# Fitting a minibinder to a Vibrio YceI family protein

How do you cover a greasy patch of protein when charged side chains run right through it? This site on a YceI family protein from Vibrio mixes valine, proline, isoleucine and alanine with arginine, lysine and glutamate. Shielding nonpolar groups from water is favorable, but burying a charge without a partner is costly.

The target sequence: MMNKTVKWLLNGTWVAMMLFCQQALADWNLDDKNSILNFVSTKNNSITEVHHFKTLSGTLGSDGKVAIDITLSSVDTKVPVRDERMSQMLFNVKDFPQAMLTAQLNVAQLKKLEKGQLVTMPLETELSLHGKSKTIDTNVSVIRLSDGGFQVDTIQPIVVNVADFGLDKGVEALKNIAKLDSIALGIPVTAHFVFKEQ

The starting minibinder, 82 residues long: DDEDYSDEEIDEYVKKYSKRIKKYLDEGKYGLAYNLAYKAVRKFLKSKNKAVFDLFYIAEKAHEVAEEKGQLEEGEKIIEKE

Each design makes one or more replacements in the best binder so far, called the baseline. All structures and outcomes here are computed predictions rather than measurements, and real binding may differ.

## 1. F53I/F56Y

Both phenylalanines sit on binder helix 3 and touch target Ile177, with Phe56 also reaching target Val81 and Arg85. Scoring F53I/F56Y suggests poorer predicted binding. The variant has no reliable bound position, so its contacts are unknown. Losing one ring or adding a hydroxyl to the other could disturb the packing.

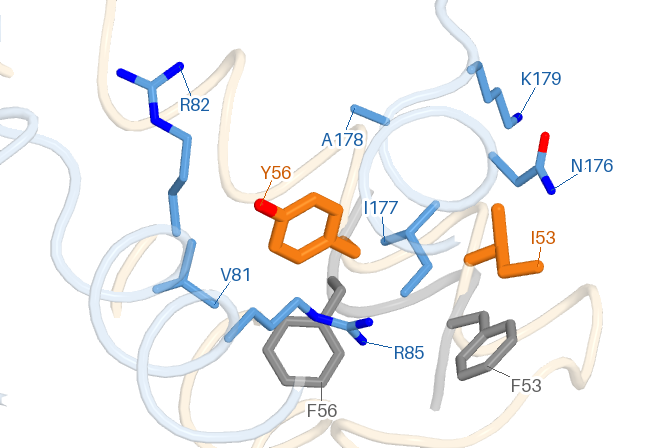
F53I/F56Y, with old side chains in gray, new ones in orange, and target residues including Val81, Arg85 and Ile177 in blue. The close-ups each come from a single predicted structure, whose polar contacts are dashed; the text counts only contacts that most of the models share.

## 2. F56M/Y57R

Binder Phe56 lies against target Val81, Arg85 and Ile177, and its neighbor Tyr57 rests on target Ala178 and Lys179. Predicted affinity for the F56M/Y57R variant goes down sharply. The complex is too uncertain to interpret, but the pair removes aromatic surface and puts a positive charge near a target lysine. Either could be costly.

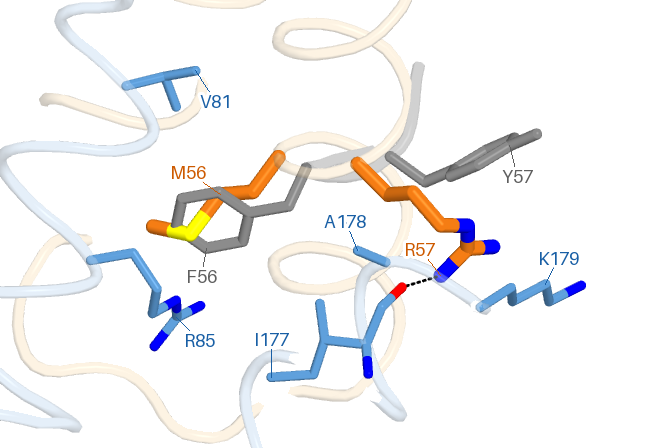
F56M/Y57R beside target Val81, Arg85, Ile177, Ala178 and Lys179.

## 3. L45Y/F56R

Leu45, in a binder loop, touches target Glu84 and Gln88, while Phe56 covers target Val81, Arg85 and Ile177. With L45Y/F56R in place, the target is predicted to be engaged far worse than by the baseline. No trustworthy arrangement emerges. Repulsion between the new arginine and target Arg85 is plausible, though the bulkier tyrosine may contribute.

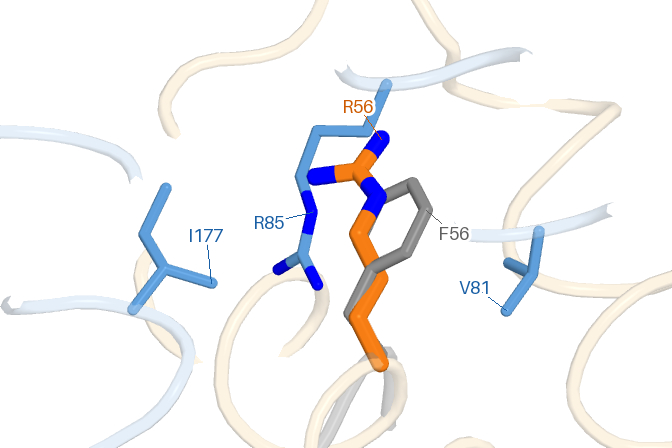
F56R laid onto the baseline's pose, near target Val81, Arg85 and Ile177.

## 4. E82L

Glu82, the binder's last residue, has no lasting contact with the target. With E82L, this binder is expected to grip the target about the same. Leucine finds no steady partner either, which probably explains the indifference. The starting design remains the baseline.

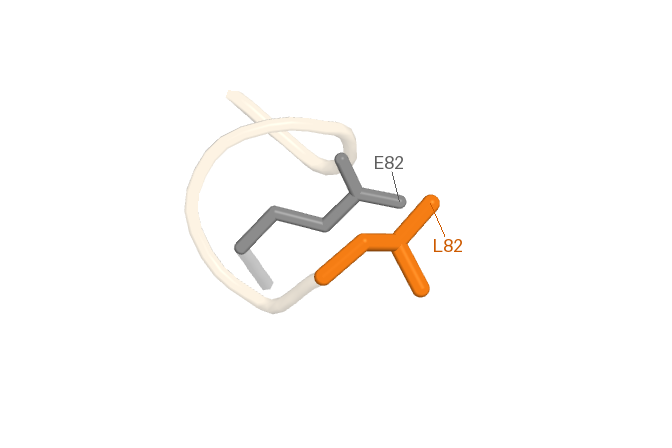
E82L, with no target residue close enough to be drawn.

## 5. Y38L

Tyr38, on binder helix 2, lies across target Pro80, Val81 and Glu84 and hydrogen bonds to that glutamate. Y38L: a worse binder, by prediction. The variant cannot be placed with confidence. Leucine is hydrophobic but lacks both the hydroxyl and the flat ring, a shape that often stacks well against proline.

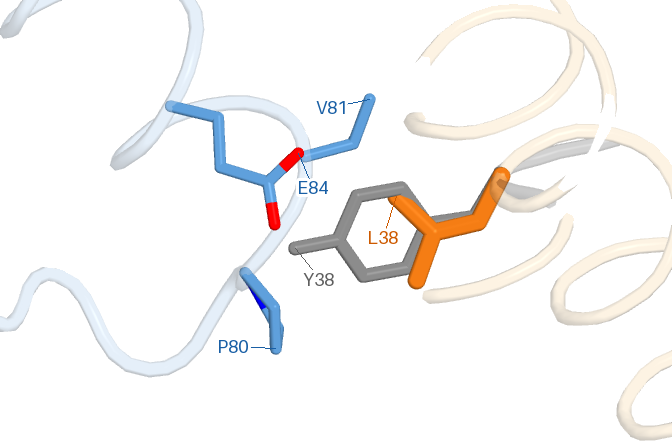
Y38L next to target Pro80, Val81 and Glu84.

## 6. L45N

Binder Leu45 leans from its loop onto target Glu84 and Gln88. Scoring L45N suggests better predicted binding, and this becomes the baseline.

Asn45 only grazes target Arg85 and Gln88, but binder Val41 now meets target Val81, and binder Phe56 reaches target Ala178. A small amide probably suits these polar surroundings better than leucine and may let the helices settle closer.

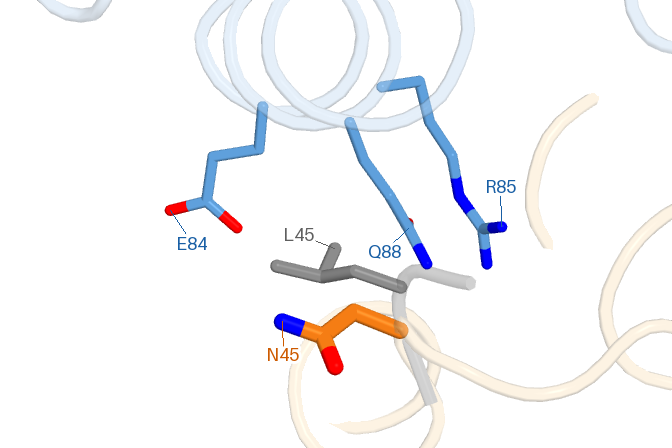
L45N among target Glu84, Arg85 and Gln88.

## 7. E60R

Glu60, on binder helix 3, only brushes target Val81, Arg82 and Ala178. Predicted affinity for the E60R variant goes down steeply. There is no dependable structure to inspect, but reversing the charge beside target Arg82 likely turns attraction into repulsion. Charges can matter even where contact is light.

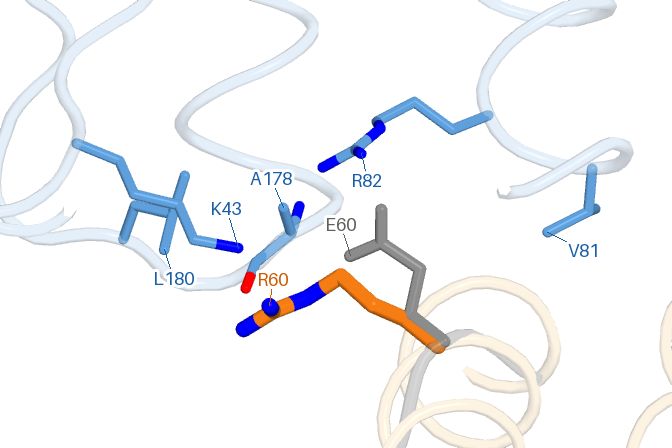
E60R overlaid on the baseline's pose, with target Lys43, Val81, Arg82, Ala178 and Leu180.

## 8. F53D

Binder Phe53 rests its ring on target Ile177. With F53D in place, the target is engaged better in the prediction than by the baseline, so the replacement stays.

Asp53 still touches Ile177, and the backbone of binder Asn45 gains a hydrogen bond to target Arg85. The ring appears dispensable, and a negative charge may suit the neighborhood of that arginine.

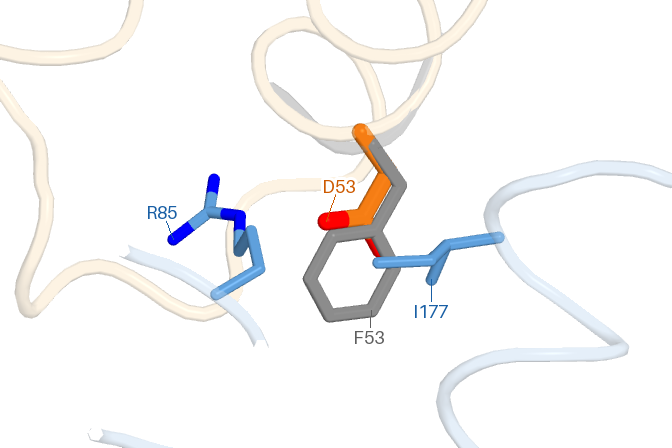
F53D beside target Arg85 and Ile177.

## 9. D1S/E60M

Asp1, at the binder's tip, makes no steady target contact. Binder Glu60 forms a salt bridge with target Arg82 in the current baseline. With D1S/E60M, this binder is predicted to grip the target better, and both replacements carry forward.

Ser1 stays out of the interface, while Met60 lies against target Val81 and Arg82. Binder Asp54 loses its salt bridge to target Lys179. Methionine's flexible, nonpolar chain may repay the lost charge pairs by covering valine and the carbon stem of arginine, although its effect is not separated from that of D1S.

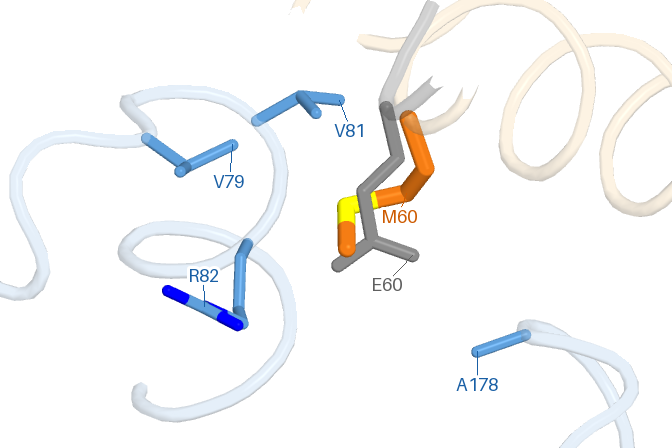
E60M with target Val79, Val81, Arg82 and Ala178.

## 10. K46N/F56T

Lys46, in the binder loop, skims target Gln88. Binder Phe56 now spreads over target Val81, Arg82, Arg85, Ile177 and Ala178. K46N/F56T: essentially no change in predicted binding, and the baseline stands.

Asn46 also just skims Gln88. Thr56 touches Ile177 and Arg85 and hydrogen bonds to the arginine, which gains a salt bridge with binder Asp53. Binder Met60 trades target Val81 for Ala178. The new polar bonds may offset the lost packing, or the two replacements may cancel.

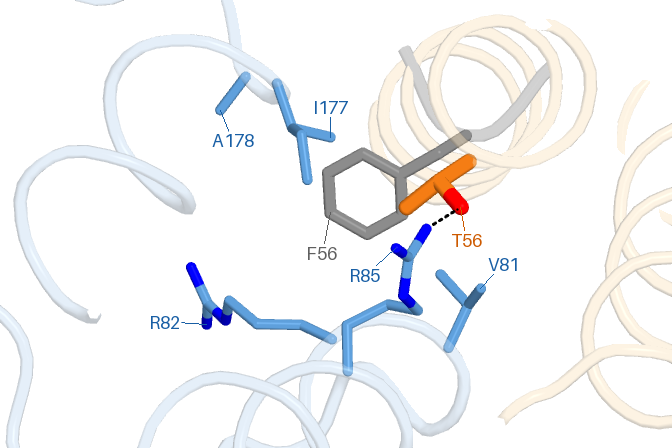
F56T facing target Val81, Arg82, Arg85, Ile177 and Ala178.

## 11. N35Y/F56T

Asn35, on binder helix 2, has no regular target partner, while Phe56 spans target Val81, Arg82, Arg85, Ile177 and Ala178. Scoring N35Y/F56T suggests better modelled binding, and the pair joins the baseline.

Thr56 again touches Ile177 and hydrogen bonds to Arg85, and the salt bridge from binder Asp53 returns. Binder Val41 gains contact with target Arg85, and binder Asn45 with target Glu84, while Met60 leaves target Val81.

The smaller threonine plausibly makes room for polar partners around the arginine. Yet design 10 shares it, so the difference points to a benefit from N35Y, a cost from K46N, or both. Tyr35 makes no steady target contact, so the interface does not settle the question.

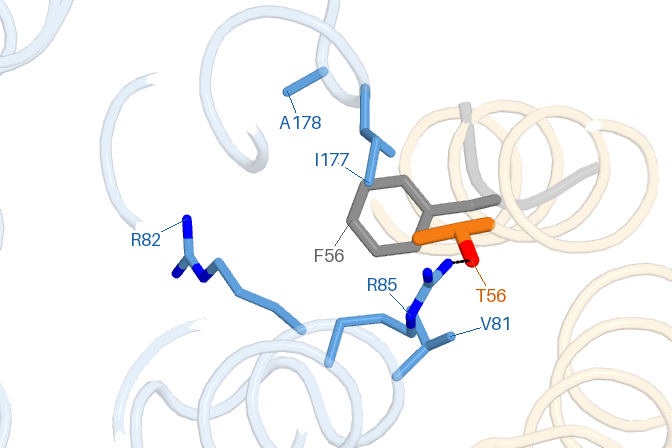
F56T amid target Val81, Arg82, Arg85, Ile177 and Ala178.

## 12. V41I

Val41, on binder helix 2, sits against target Val81 and Arg85. Predicted affinity for the V41I variant goes down.

Ile41 keeps Val81 but loses Arg85. Target Glu84 gains packing and a hydrogen bond from binder Tyr38 while losing its packing with binder Arg42, and binder Lys46 settles on target Gln88. One extra carbon may be enough to shift a snug fit.

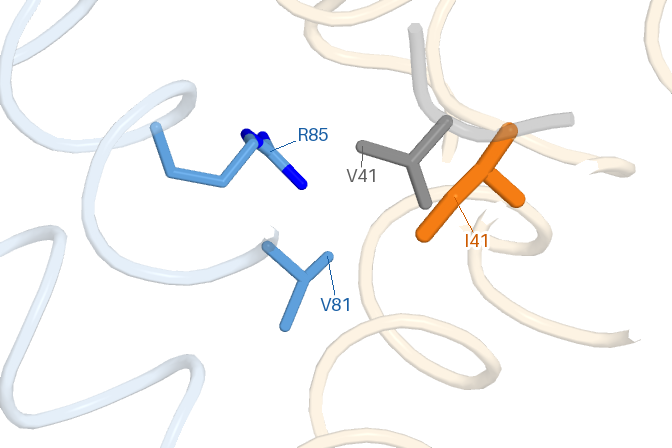
V41I against target Val81 and Arg85.

## 13. H63Y

His63, on binder helix 3, hydrogen bonds to the backbone of target Lys78 and touches target Val79. With H63Y in place, the target is expected to be engaged worse than by the baseline.

Tyr63 keeps both interactions and adds packing on target Lys78 and Pro80. Binder Asn45 also gains hydrogen bonds to target Arg85 and the backbone of Glu84. These contacts do not explain the decline, though the larger ring might strain the fit against the target loop.

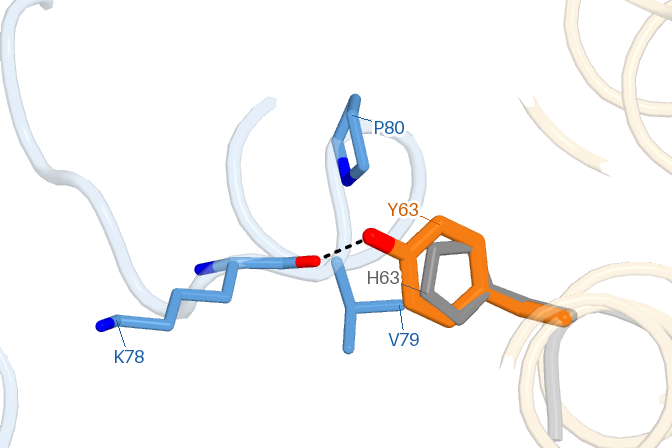
H63Y alongside target Lys78, Val79 and Pro80.

## 14. V41I/K46N

Binder Val41 contacts target Val81 and Arg85, and binder Lys46 lightly meets target Gln88. With V41I/K46N, this binder is computed to grip the target worse.

Asn46 remains peripheral. Ile41 again loses Arg85, and binder Thr56 stops packing against it too. Binder Tyr38 regains its contacts with target Glu84, where binder Arg42 exchanges packing for a salt bridge. Since V41I alone also fares worse, isoleucine is the likelier cause.

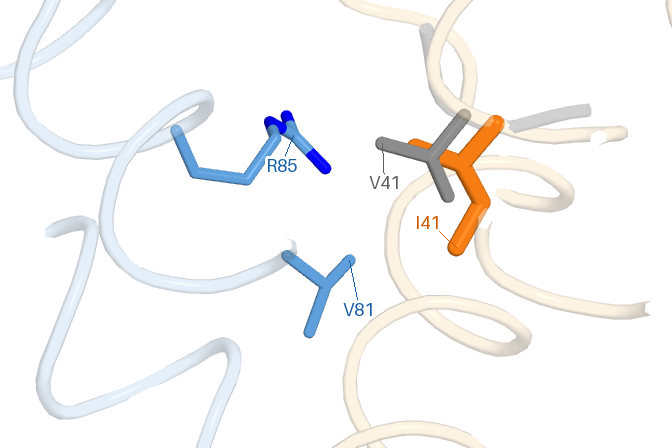
V41I with target Val81 and Arg85 nearby.

## 15. Y34H

Tyr34, on binder helix 2, presses on target Val81 and hydrogen bonds to its backbone. Y34H: a worse binder in the prediction. His34 still touches the valine, but the hydrogen bond is gone, probably because histidine cannot reach as far as the tyrosine hydroxyl.

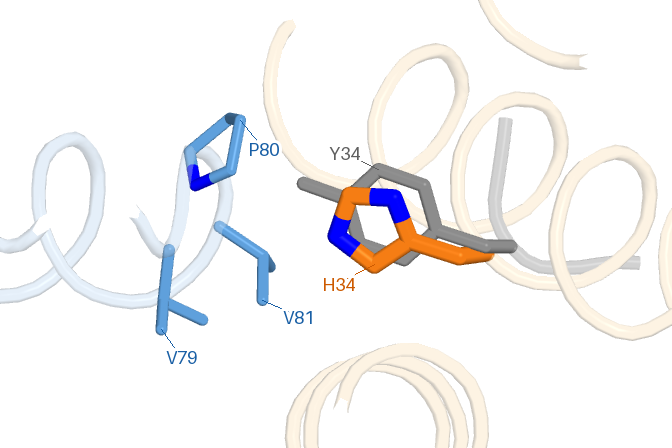
Y34H near target Val79, Pro80 and Val81.

## 16. Y38N

In the current baseline, binder Tyr38 covers target Pro80 and Val81. Scoring Y38N suggests much poorer predicted binding. Asn38 retains only the valine contact. Together with Y38L, this implies that the position benefits from a broad ring over the proline, which neither leucine nor a small amide supplies.

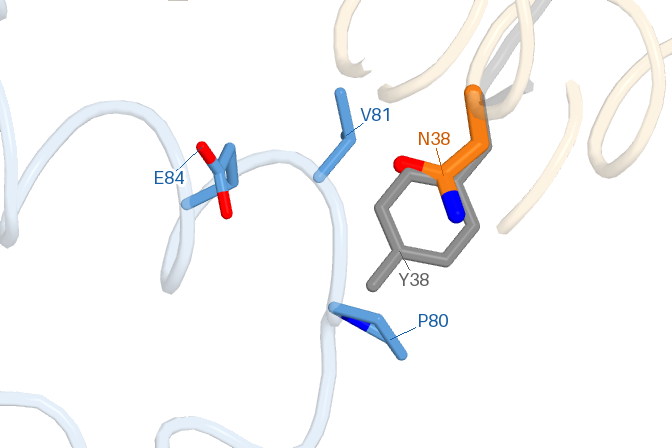
Y38N beside target Pro80, Val81 and Glu84.

## What this target wants

The best binder overall is design 11, which carries D1S/N35Y/L45N/F53D/F56T/E60M. It is predicted to bind far better than the start, with a confidently modelled interface.

Its sequence: SDEDYSDEEIDEYVKKYSKRIKKYLDEGKYGLAYYLAYKAVRKFNKSKNKAVDDLTYIAMKAHEVAEEKGQLEEGEKIIEKE

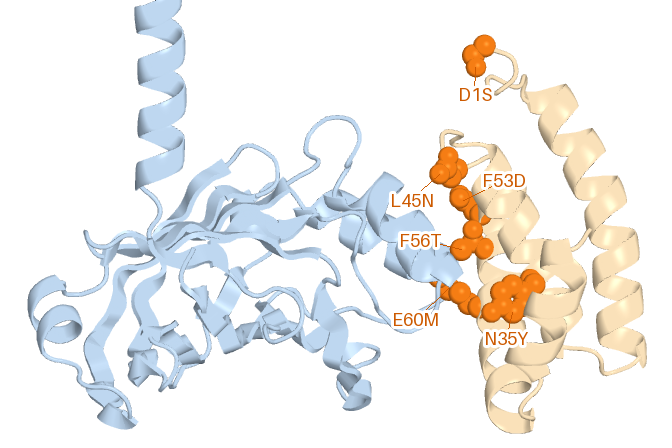
The final complex, with the target in pale blue, the binder in pale orange, and side chains that differ from the start as orange spheres.

The predictions favor a close, largely nonpolar fit around target Pro80 and Val81, supplied by binder Tyr34, Tyr38, Val41 and Ala59. Position 34 seems to need tyrosine's reach to the target backbone, position 38 a broad ring, and position 41 the compactness of valine. Beside the target's Lys78 and Val79, histidine is preferred to tyrosine at binder position 63.

Around target Glu84 and Arg85, they favor small polar side chains. Binder Asn45 hydrogen bonds to the glutamate, which binder Arg42 also touches. Binder Asp53 and Thr56 give the arginine a salt bridge and a hydrogen bond while both lie against target Ile177. Binder Tyr57 covers target Ala178 and Lys179, and binder Met60 covers target Arg82 and Ala178. Preferences at binder positions 56, 57 and 60 are less certain, as they rest largely on paired replacements.

The predictions argue against adding arginine to the face of helix 3 that meets the target's positive residues, shrinking binder Tyr34 or Tyr38, and enlarging binder Val41 or His63, even when the larger side chain brings new contacts.